Refining a nanobody against a BrnT family toxin

We start with a nanobody modelled against a BrnT family toxin from Microcystis. Every structure and outcome here is a computed prediction, untested by experiment.

The target: MKFDSFEWDESKRCSNIEKHNVDFEEILDLFDTSLYEIPDNRRGYGEKRTIAFGELEKQVYCLVYTLRGKSCRLISARRANERKRKAYYSFLKGR

The starting nanobody, numbered sequentially rather than by an antibody scheme: QVQLQESGGGLVQAGGSLRLSCAASGNIFEYNPMGWYRQAPGKEREFVAAIMPGDRTKYADSVKGRFTISRDNAKNTVYLQMNSLKPEDTAVYYCASVFLDYWGQGTQVTVSS

Structure prediction before any mutation:
Amino acid sequence: MKFDSFEWDESKRCSNIEKHNVDFEEILDLFDTSLYEIPDNRRGYGEKRTIAFGELEKQVYCLVYTLRGKSCRLISARRANERKRKAYYSFLKGR
Amino acid sequence: QVQLQESGGGLVQAGGSLRLSCAASGNIFEYNPMGWYRQAPGKEREFVAAIMPGDRTKYADSVKGRFTISRDNAKNTVYLQMNSLKPEDTAVYYCASVFLDYWGQGTQVTVSS
Repeated sequence: MKFDSFEWDESKRCSNIEKHNVDFEEILDLFDTSLYEIPDNRRGYGEKRTIAFGELEKQVYCLVYTLRGKSCRLISARRANERKRKAYYSFLKGR
Repeated sequence: QVQLQESGGGLVQAGGSLRLSCAASGNIFEYNPMGWYRQAPGKEREFVAAIMPGDRTKYADSVKGRFTISRDNAKNTVYLQMNSLKPEDTAVYYCASVFLDYWGQGTQVTVSS
């Protein structure tokens, strides 16, 4: 899916760096890759979140984002743990 | 939010069969790959089987040909049919989302020789 722009809460970007050692600004190229996307329908929000898995430079990432108009709003980003990394290569690369 | 509940575990003789069920409290299976994992005493949790939303499946080598994962979307339930059971299959079996962190509480399977 193509977006016109990216956005985020700056305090969320800082918190994400502290918690996960991932900077939103440094992983935007993931959106130029083939992402595996899972709709986050777990909550009855008026705003829909998407969970996405993708690979950048042999590292698997898990992103959470939402759409604001044609803008992609990043909520969190982290490296996939070993279980999810193995599953990514086993299922998603070979699908 | 989403809760997973396993059932169908128990004690069975080697060579026997069991069918495990995993019911979800919400419509998680439509978009989420689901799987079974197991943990034997003193060992780390290991992958057993998974099923994709498009019904493609994957199995650990140790269970291929003996175990079958399936699902019923209308019942919001995933199954694990376990045939030709061995004592090595003794473990707590967990239902989980493959790419999310939803886990059931587990069901004990004990295979006696």

The nanobody sits across the target's strands and a neighbouring helical surface. From CDR1, Y31 and P33 rest on target strand residues P39 and Y36. CDR2 gathers around the target's helical F91. From CDR3, F99 nestles among target I38, F53, A87, Y88 and L92, while D101 forms salt bridges with target R83 and K84. Framework residues Y37 and W103 also meet target R83.

Round 1. The model says N32D strengthens the interface. This CDR1 residue only grazes target I38, whether as amide or as acid. Elsewhere, the binder's V98 gains contact with target F91, and its D101 with target K84, so the benefit may be indirect. The variant becomes the incumbent, our best design so far.

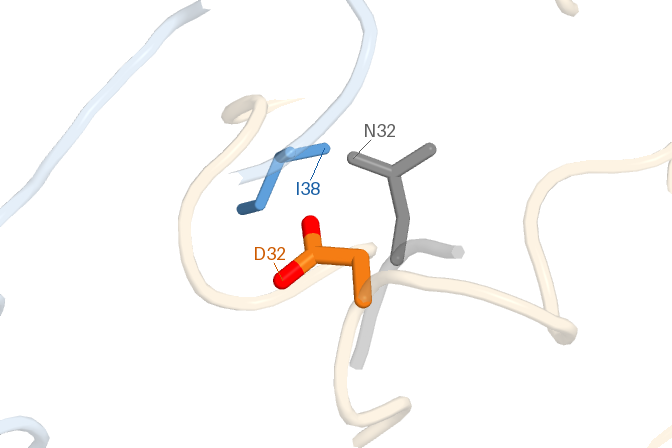
N32D beside target I38, with the old side chain gray, the new one orange and target residues blue. These views use one predicted model apiece and draw its polar contacts as dashes; the discussion ignores those that don't recur across predictions.

Round 2. We evaluate M52W, and this binder is predicted to bind more weakly than the incumbent. In CDR2, methionine lies against target F91, whereas tryptophan lies against target S90. The binder's F47, A50 and K58 lose F91 too, suggesting that the bulky ring disturbs this cluster. We keep methionine.

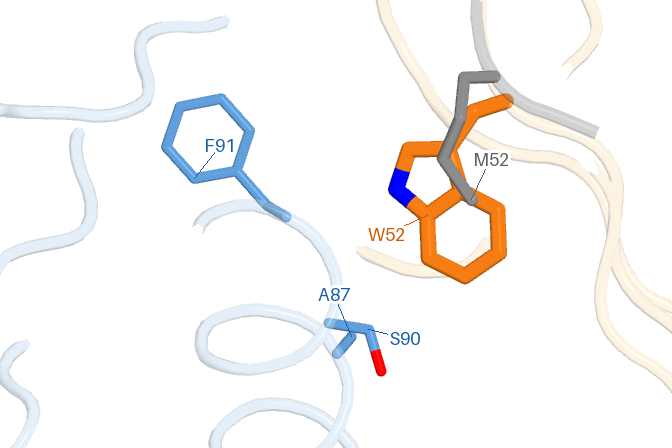
M52W with target A87, S90 and F91.

Round 3. For F29I+P33Y+K58D, the prediction is a gain in affinity. In CDR1, position 29 has no lasting target contact either way, while Y33 settles against target A87, where proline only brushed target Y36 and F91. In CDR2, D58 gives up the lysine's contact with target F91, and M52 and R56 shift toward target S90. We cannot credit any single substitution, and all three enter the incumbent.

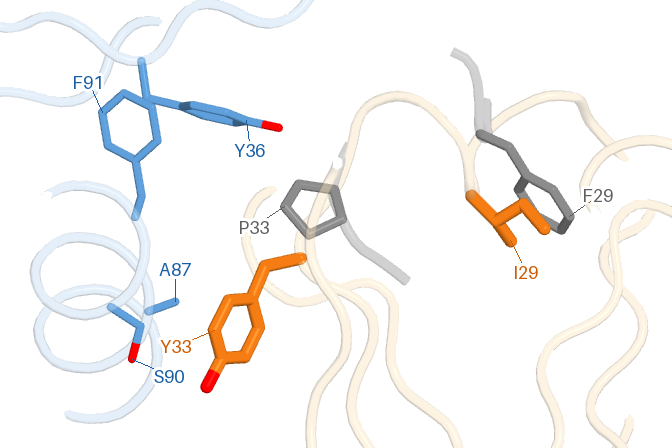
P33Y and F29I with target Y36, A87, S90 and F91.

Round 4. With D32Q, the modelled association seems to hold. Both side chains merely skim target Y36 and I38, and polar contacts elsewhere come and go. The negative charge here looks dispensable, but with no gain, D32 stays.

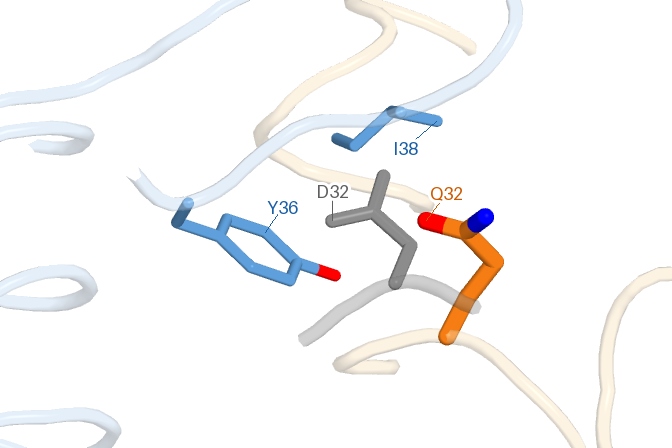
D32Q with target Y36 and I38.

Round 5. F99W brings a steep decline in predicted affinity. The CDR3 phenylalanine bridges strands and helix, touching target Y36, I38, F53, K84, A87 and Y88. Tryptophan keeps these except I38. That modest change hardly explains so large a penalty, though the bigger ring may fit the pocket poorly. We keep F99.

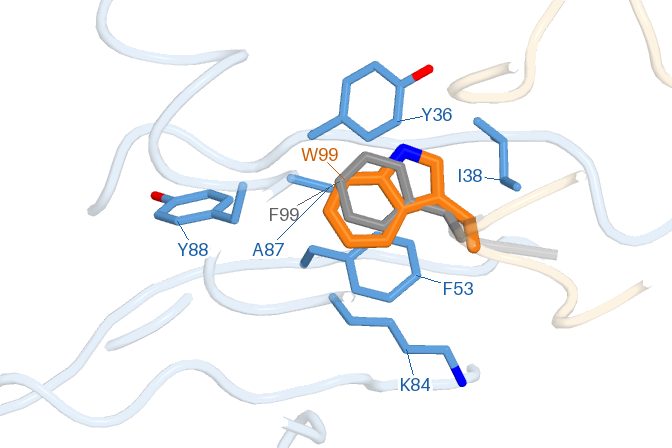
F99W with target Y36, I38, F53, K84, A87 and Y88.

Round 6. The model says F99V weakens the interface. Valine touches the target's strand residues I38, I51 and F53, but loses Y36 and the helical K84, A87 and Y88. It is hydrophobic, yet apparently too short to span the pocket. The incumbent stands.

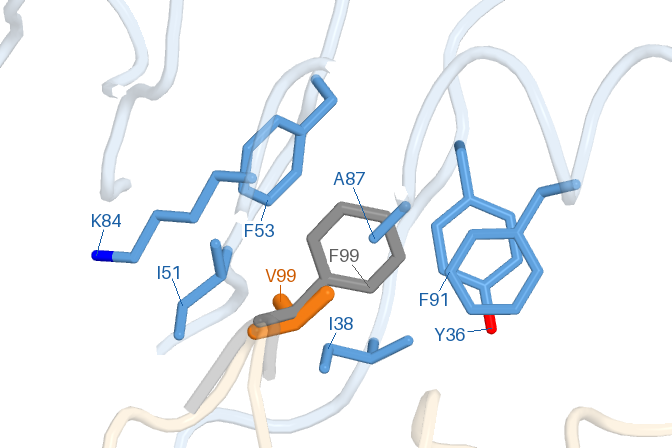
F99V with target residues including I38, I51, F53 and A87.

Round 7. We evaluate R56S, and this binder is expected to bind about as strongly as the incumbent. The CDR2 arginine hydrogen-bonds to the backbone of target S90 and leans on target G94, while serine makes no stable contact. Those interactions evidently add little, perhaps because water competes for them. R56 stays.

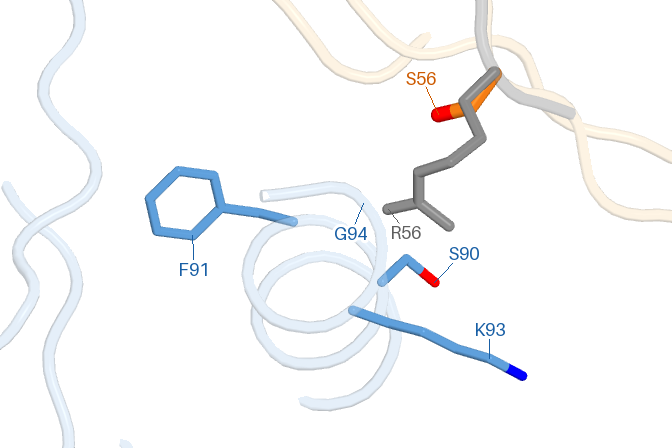
R56S with target S90, F91, K93 and G94.

Round 8. For Y31P+Y33L+P53V, the prediction is a loss in affinity. Binder position 31 keeps its backbone hydrogen bond to target Y36, and position 53, in CDR2, still only grazes that residue. Leucine at 33 retains target A87 and adds F91, but the binder's M52 leaves target S90, and its R56 and V98 also lose contacts. We cannot single out a cause, and none of the three is kept.

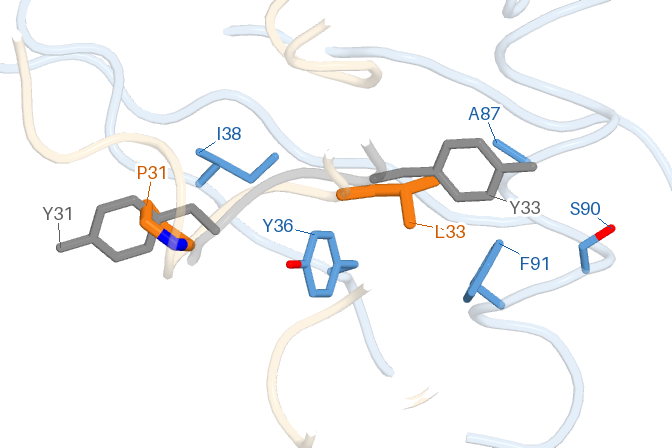
Y31P and Y33L with target Y36, I38, A87, S90 and F91.

Round 9. With L100I, the modelled association seems to deteriorate. Both isomers sit against target I38, so the contacts offer no explanation. Isoleucine branches closer to the backbone, which may suit this part of CDR3 less well. Leucine remains.

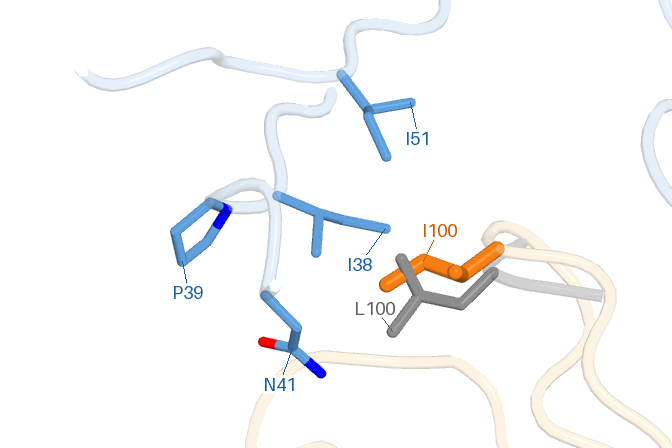
L100I with target I38, P39, N41 and I51.

Round 10. Y31R shows no real departure from the incumbent in predicted affinity. The binder's hydrogen bond to target Y36 comes from the backbone here and survives the swap, which plausibly explains the tolerance. We stay with tyrosine.

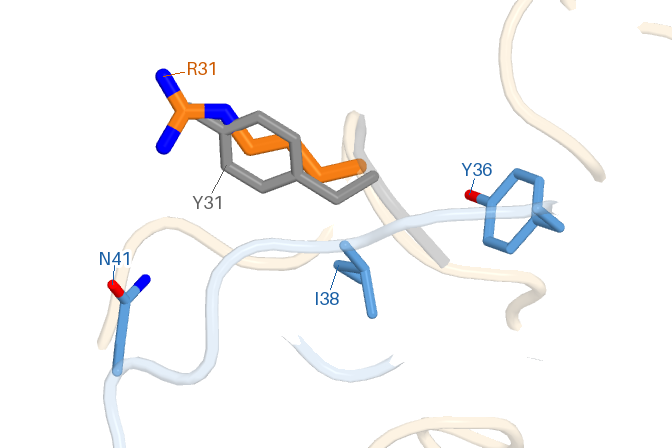
Y31R with target Y36, I38 and N41.

Round 11. The model says D101Q weakens the interface. The CDR3 aspartate rests against target K84, and glutamine keeps that contact while adding a hydrogen bond to it. The contacts do not account for the loss, a reminder that an extra hydrogen bond need not help. D101 stays.

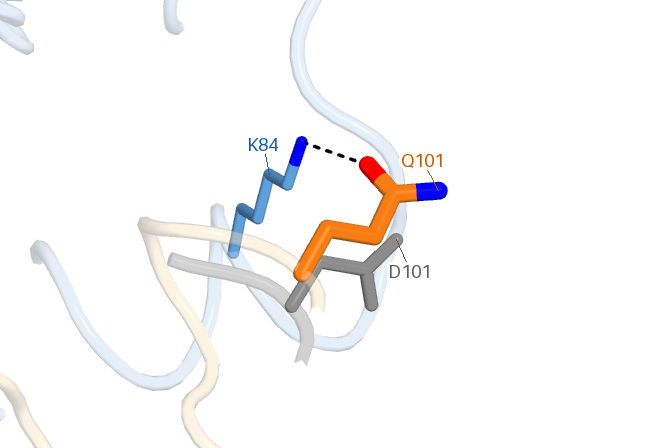
D101Q with target K84.

Round 12. We evaluate F99I, and this binder is predicted to bind more weakly than the incumbent. Like valine, isoleucine reaches target I38, I51 and F53 but misses the helix, again suggesting too little reach. A new salt bridge from the binder's D58 to target K86 does not compensate. We retain phenylalanine.

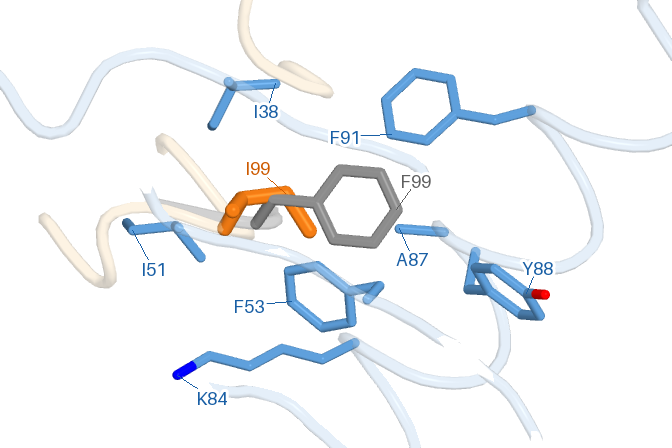
F99I with target residues including I38, I51, F53 and Y88.

Round 13. For D101G, the prediction is essentially no change in affinity. Glycine gives up the contact with target K84, so that contact seems dispensable. Glycine also removes the charge, so lost charge alone is unlikely to explain the glutamine result. The incumbent keeps D101.

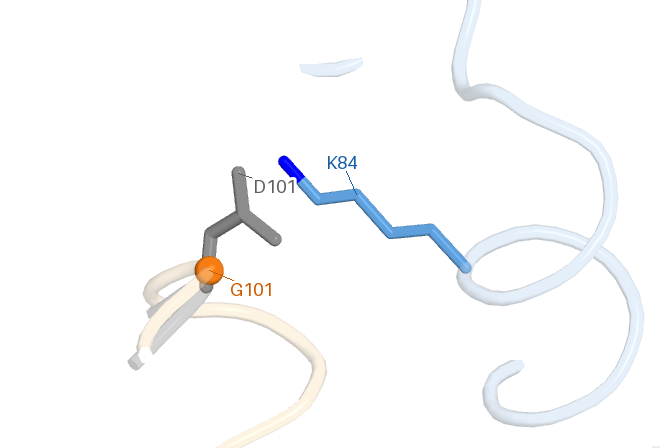
D101G with target K84.

Round 14. With D58H, the modelled association seems to deteriorate. Either CDR2 side chain makes only glancing contact with target S90, which leaves the result unexplained. A small acid may suit the lysine-rich target helix better than a largely neutral ring. We keep D58.

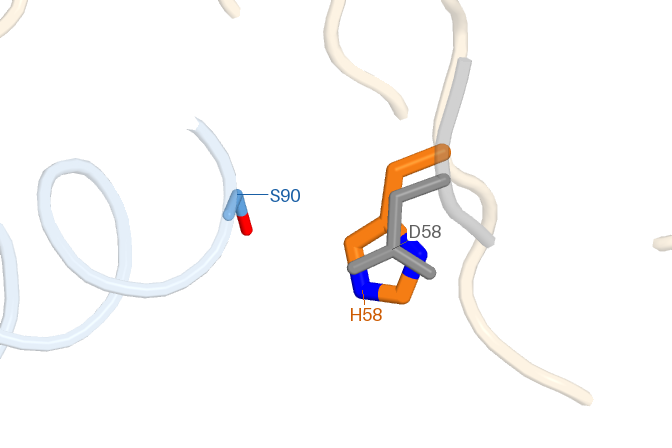
D58H with target S90.

Round 15. Y33S brings a sharp decline in predicted affinity. The binder's tyrosine covers target A87, whereas serine loses it and just brushes target Y36. The binder's V98 also loses target K84, though D101 gains a salt bridge to target R83. The ring probably fills space that serine leaves empty, and Y33 stays.

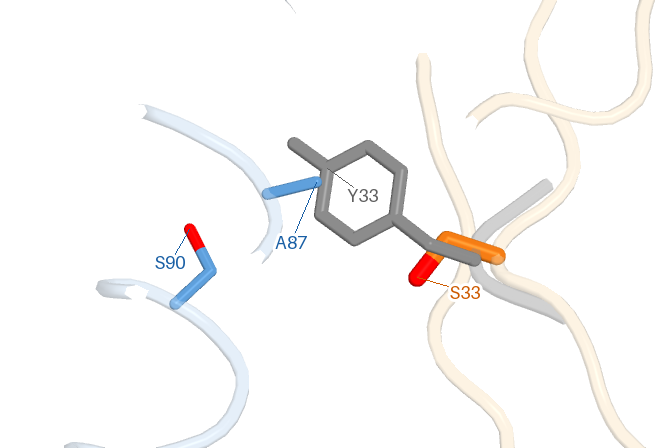
Y33S with target A87 and S90.

Round 16. The model says V98Y+F99Y+D101V severely weakens the interface. In the incumbent, these CDR3 positions together contact the target's strands and helix, including F53, R83 and K84. The variant cannot be placed reliably on the target, so we cannot read its contacts or blame one substitution. Crowding is a possibility, and we discard all three.

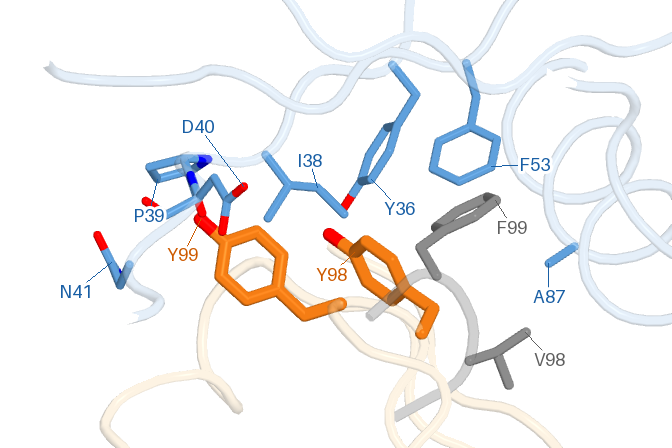
F99Y and V98Y, with the variant laid onto the earlier design's pose, near target Y36, I38, F53 and A87.

Round 17. We evaluate M52W on the present incumbent, and this binder is predicted to bind more strongly. Methionine here rests on target S90, while tryptophan spreads across target Y36, S90 and F91 and hydrogen-bonds to S90. The binder's R56 and D58 also gain hydrogen bonds to S90, although V98 and F99 shed some contacts.

Why the reversal from round 2? The background now carries F29I+P33Y+K58D, and the F91 contacts that tryptophan cost the binder's F47, A50 and K58 were already given up in round 3. That rearrangement may have made room for the ring. W52 joins the incumbent.

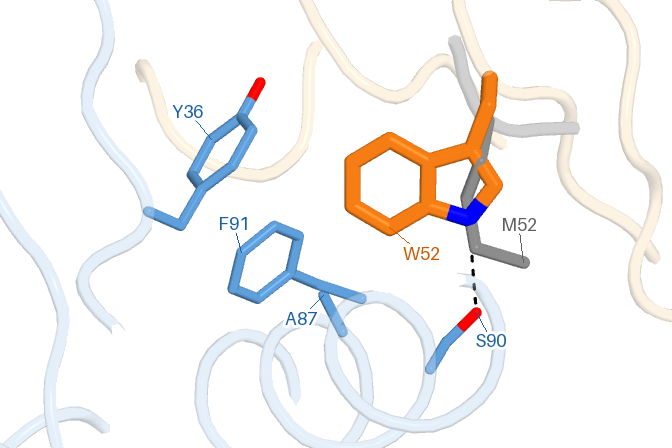
M52W with target Y36, A87, S90 and F91.

Round 18. For Y33W, the prediction is a large loss in affinity. The binder's new ring trades target A87 for S90, and W52 loses its hydrogen bond to that serine. The two tryptophans may be competing for space. We keep Y33.

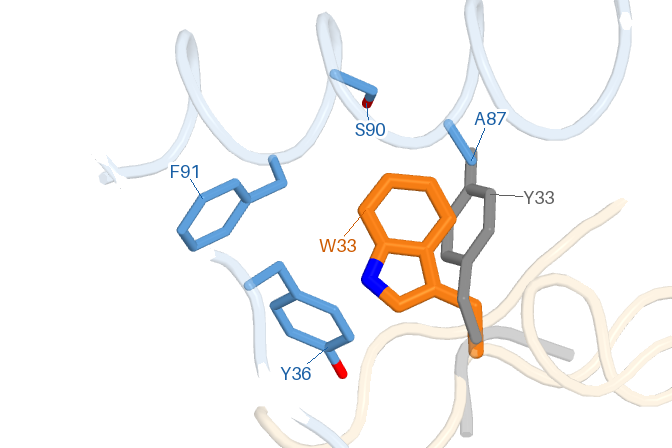
Y33W with target Y36, A87, S90 and F91.

The best design overall is the one from round 17, carrying F29I+N32D+P33Y+M52W+K58D. It is predicted to bind far better than the start, with a confidently modelled interface.

Its sequence: QVQLQESGGGLVQAGGSLRLSCAASGNIIEYDYMGWYRQAPGKEREFVAAIWPGDRTDYADSVKGRFTISRDNAKNTVYLQMNSLKPEDTAVYYCASVFLDYWGQGTQVTVSS

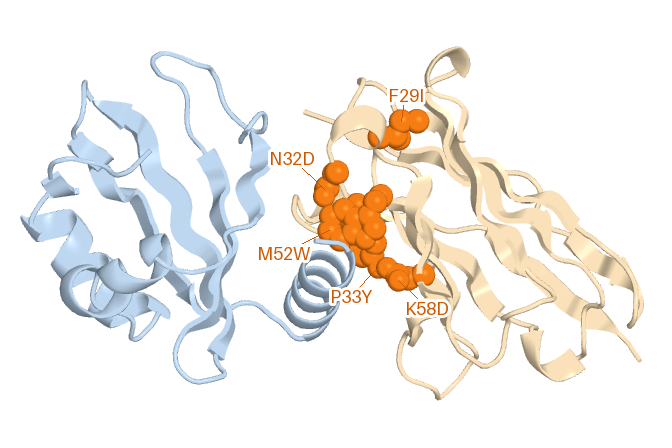
The whole final complex, with the target pale blue, the binder pale orange and side chains that differ from the start as orange spheres.

So what does this target want? The predictions favor aromatic side chains of the right size. Binder position 99 prefers phenylalanine, spanning target Y36 and F53 on the strands and A87 and Y88 on the helix. Position 33 prefers tyrosine over target A87. Position 52 benefits from tryptophan across target Y36, S90 and F91, but only in the background containing I29, Y33 and D58. Around that core, the predictions favor leucine at 100 against target I38 and aspartate at 58 beside target S90.

Binder positions 31, 32 and 56 tolerate the single substitutions tried, and 101 accepts glycine but not glutamine. The predictions argue against tryptophan or smaller side chains at 33 and 99, isoleucine at 100, histidine at 58 and the combined V98Y+F99Y+D101V. Overall, they reward a close fit between the target's strands and helix more reliably than an added polar contact.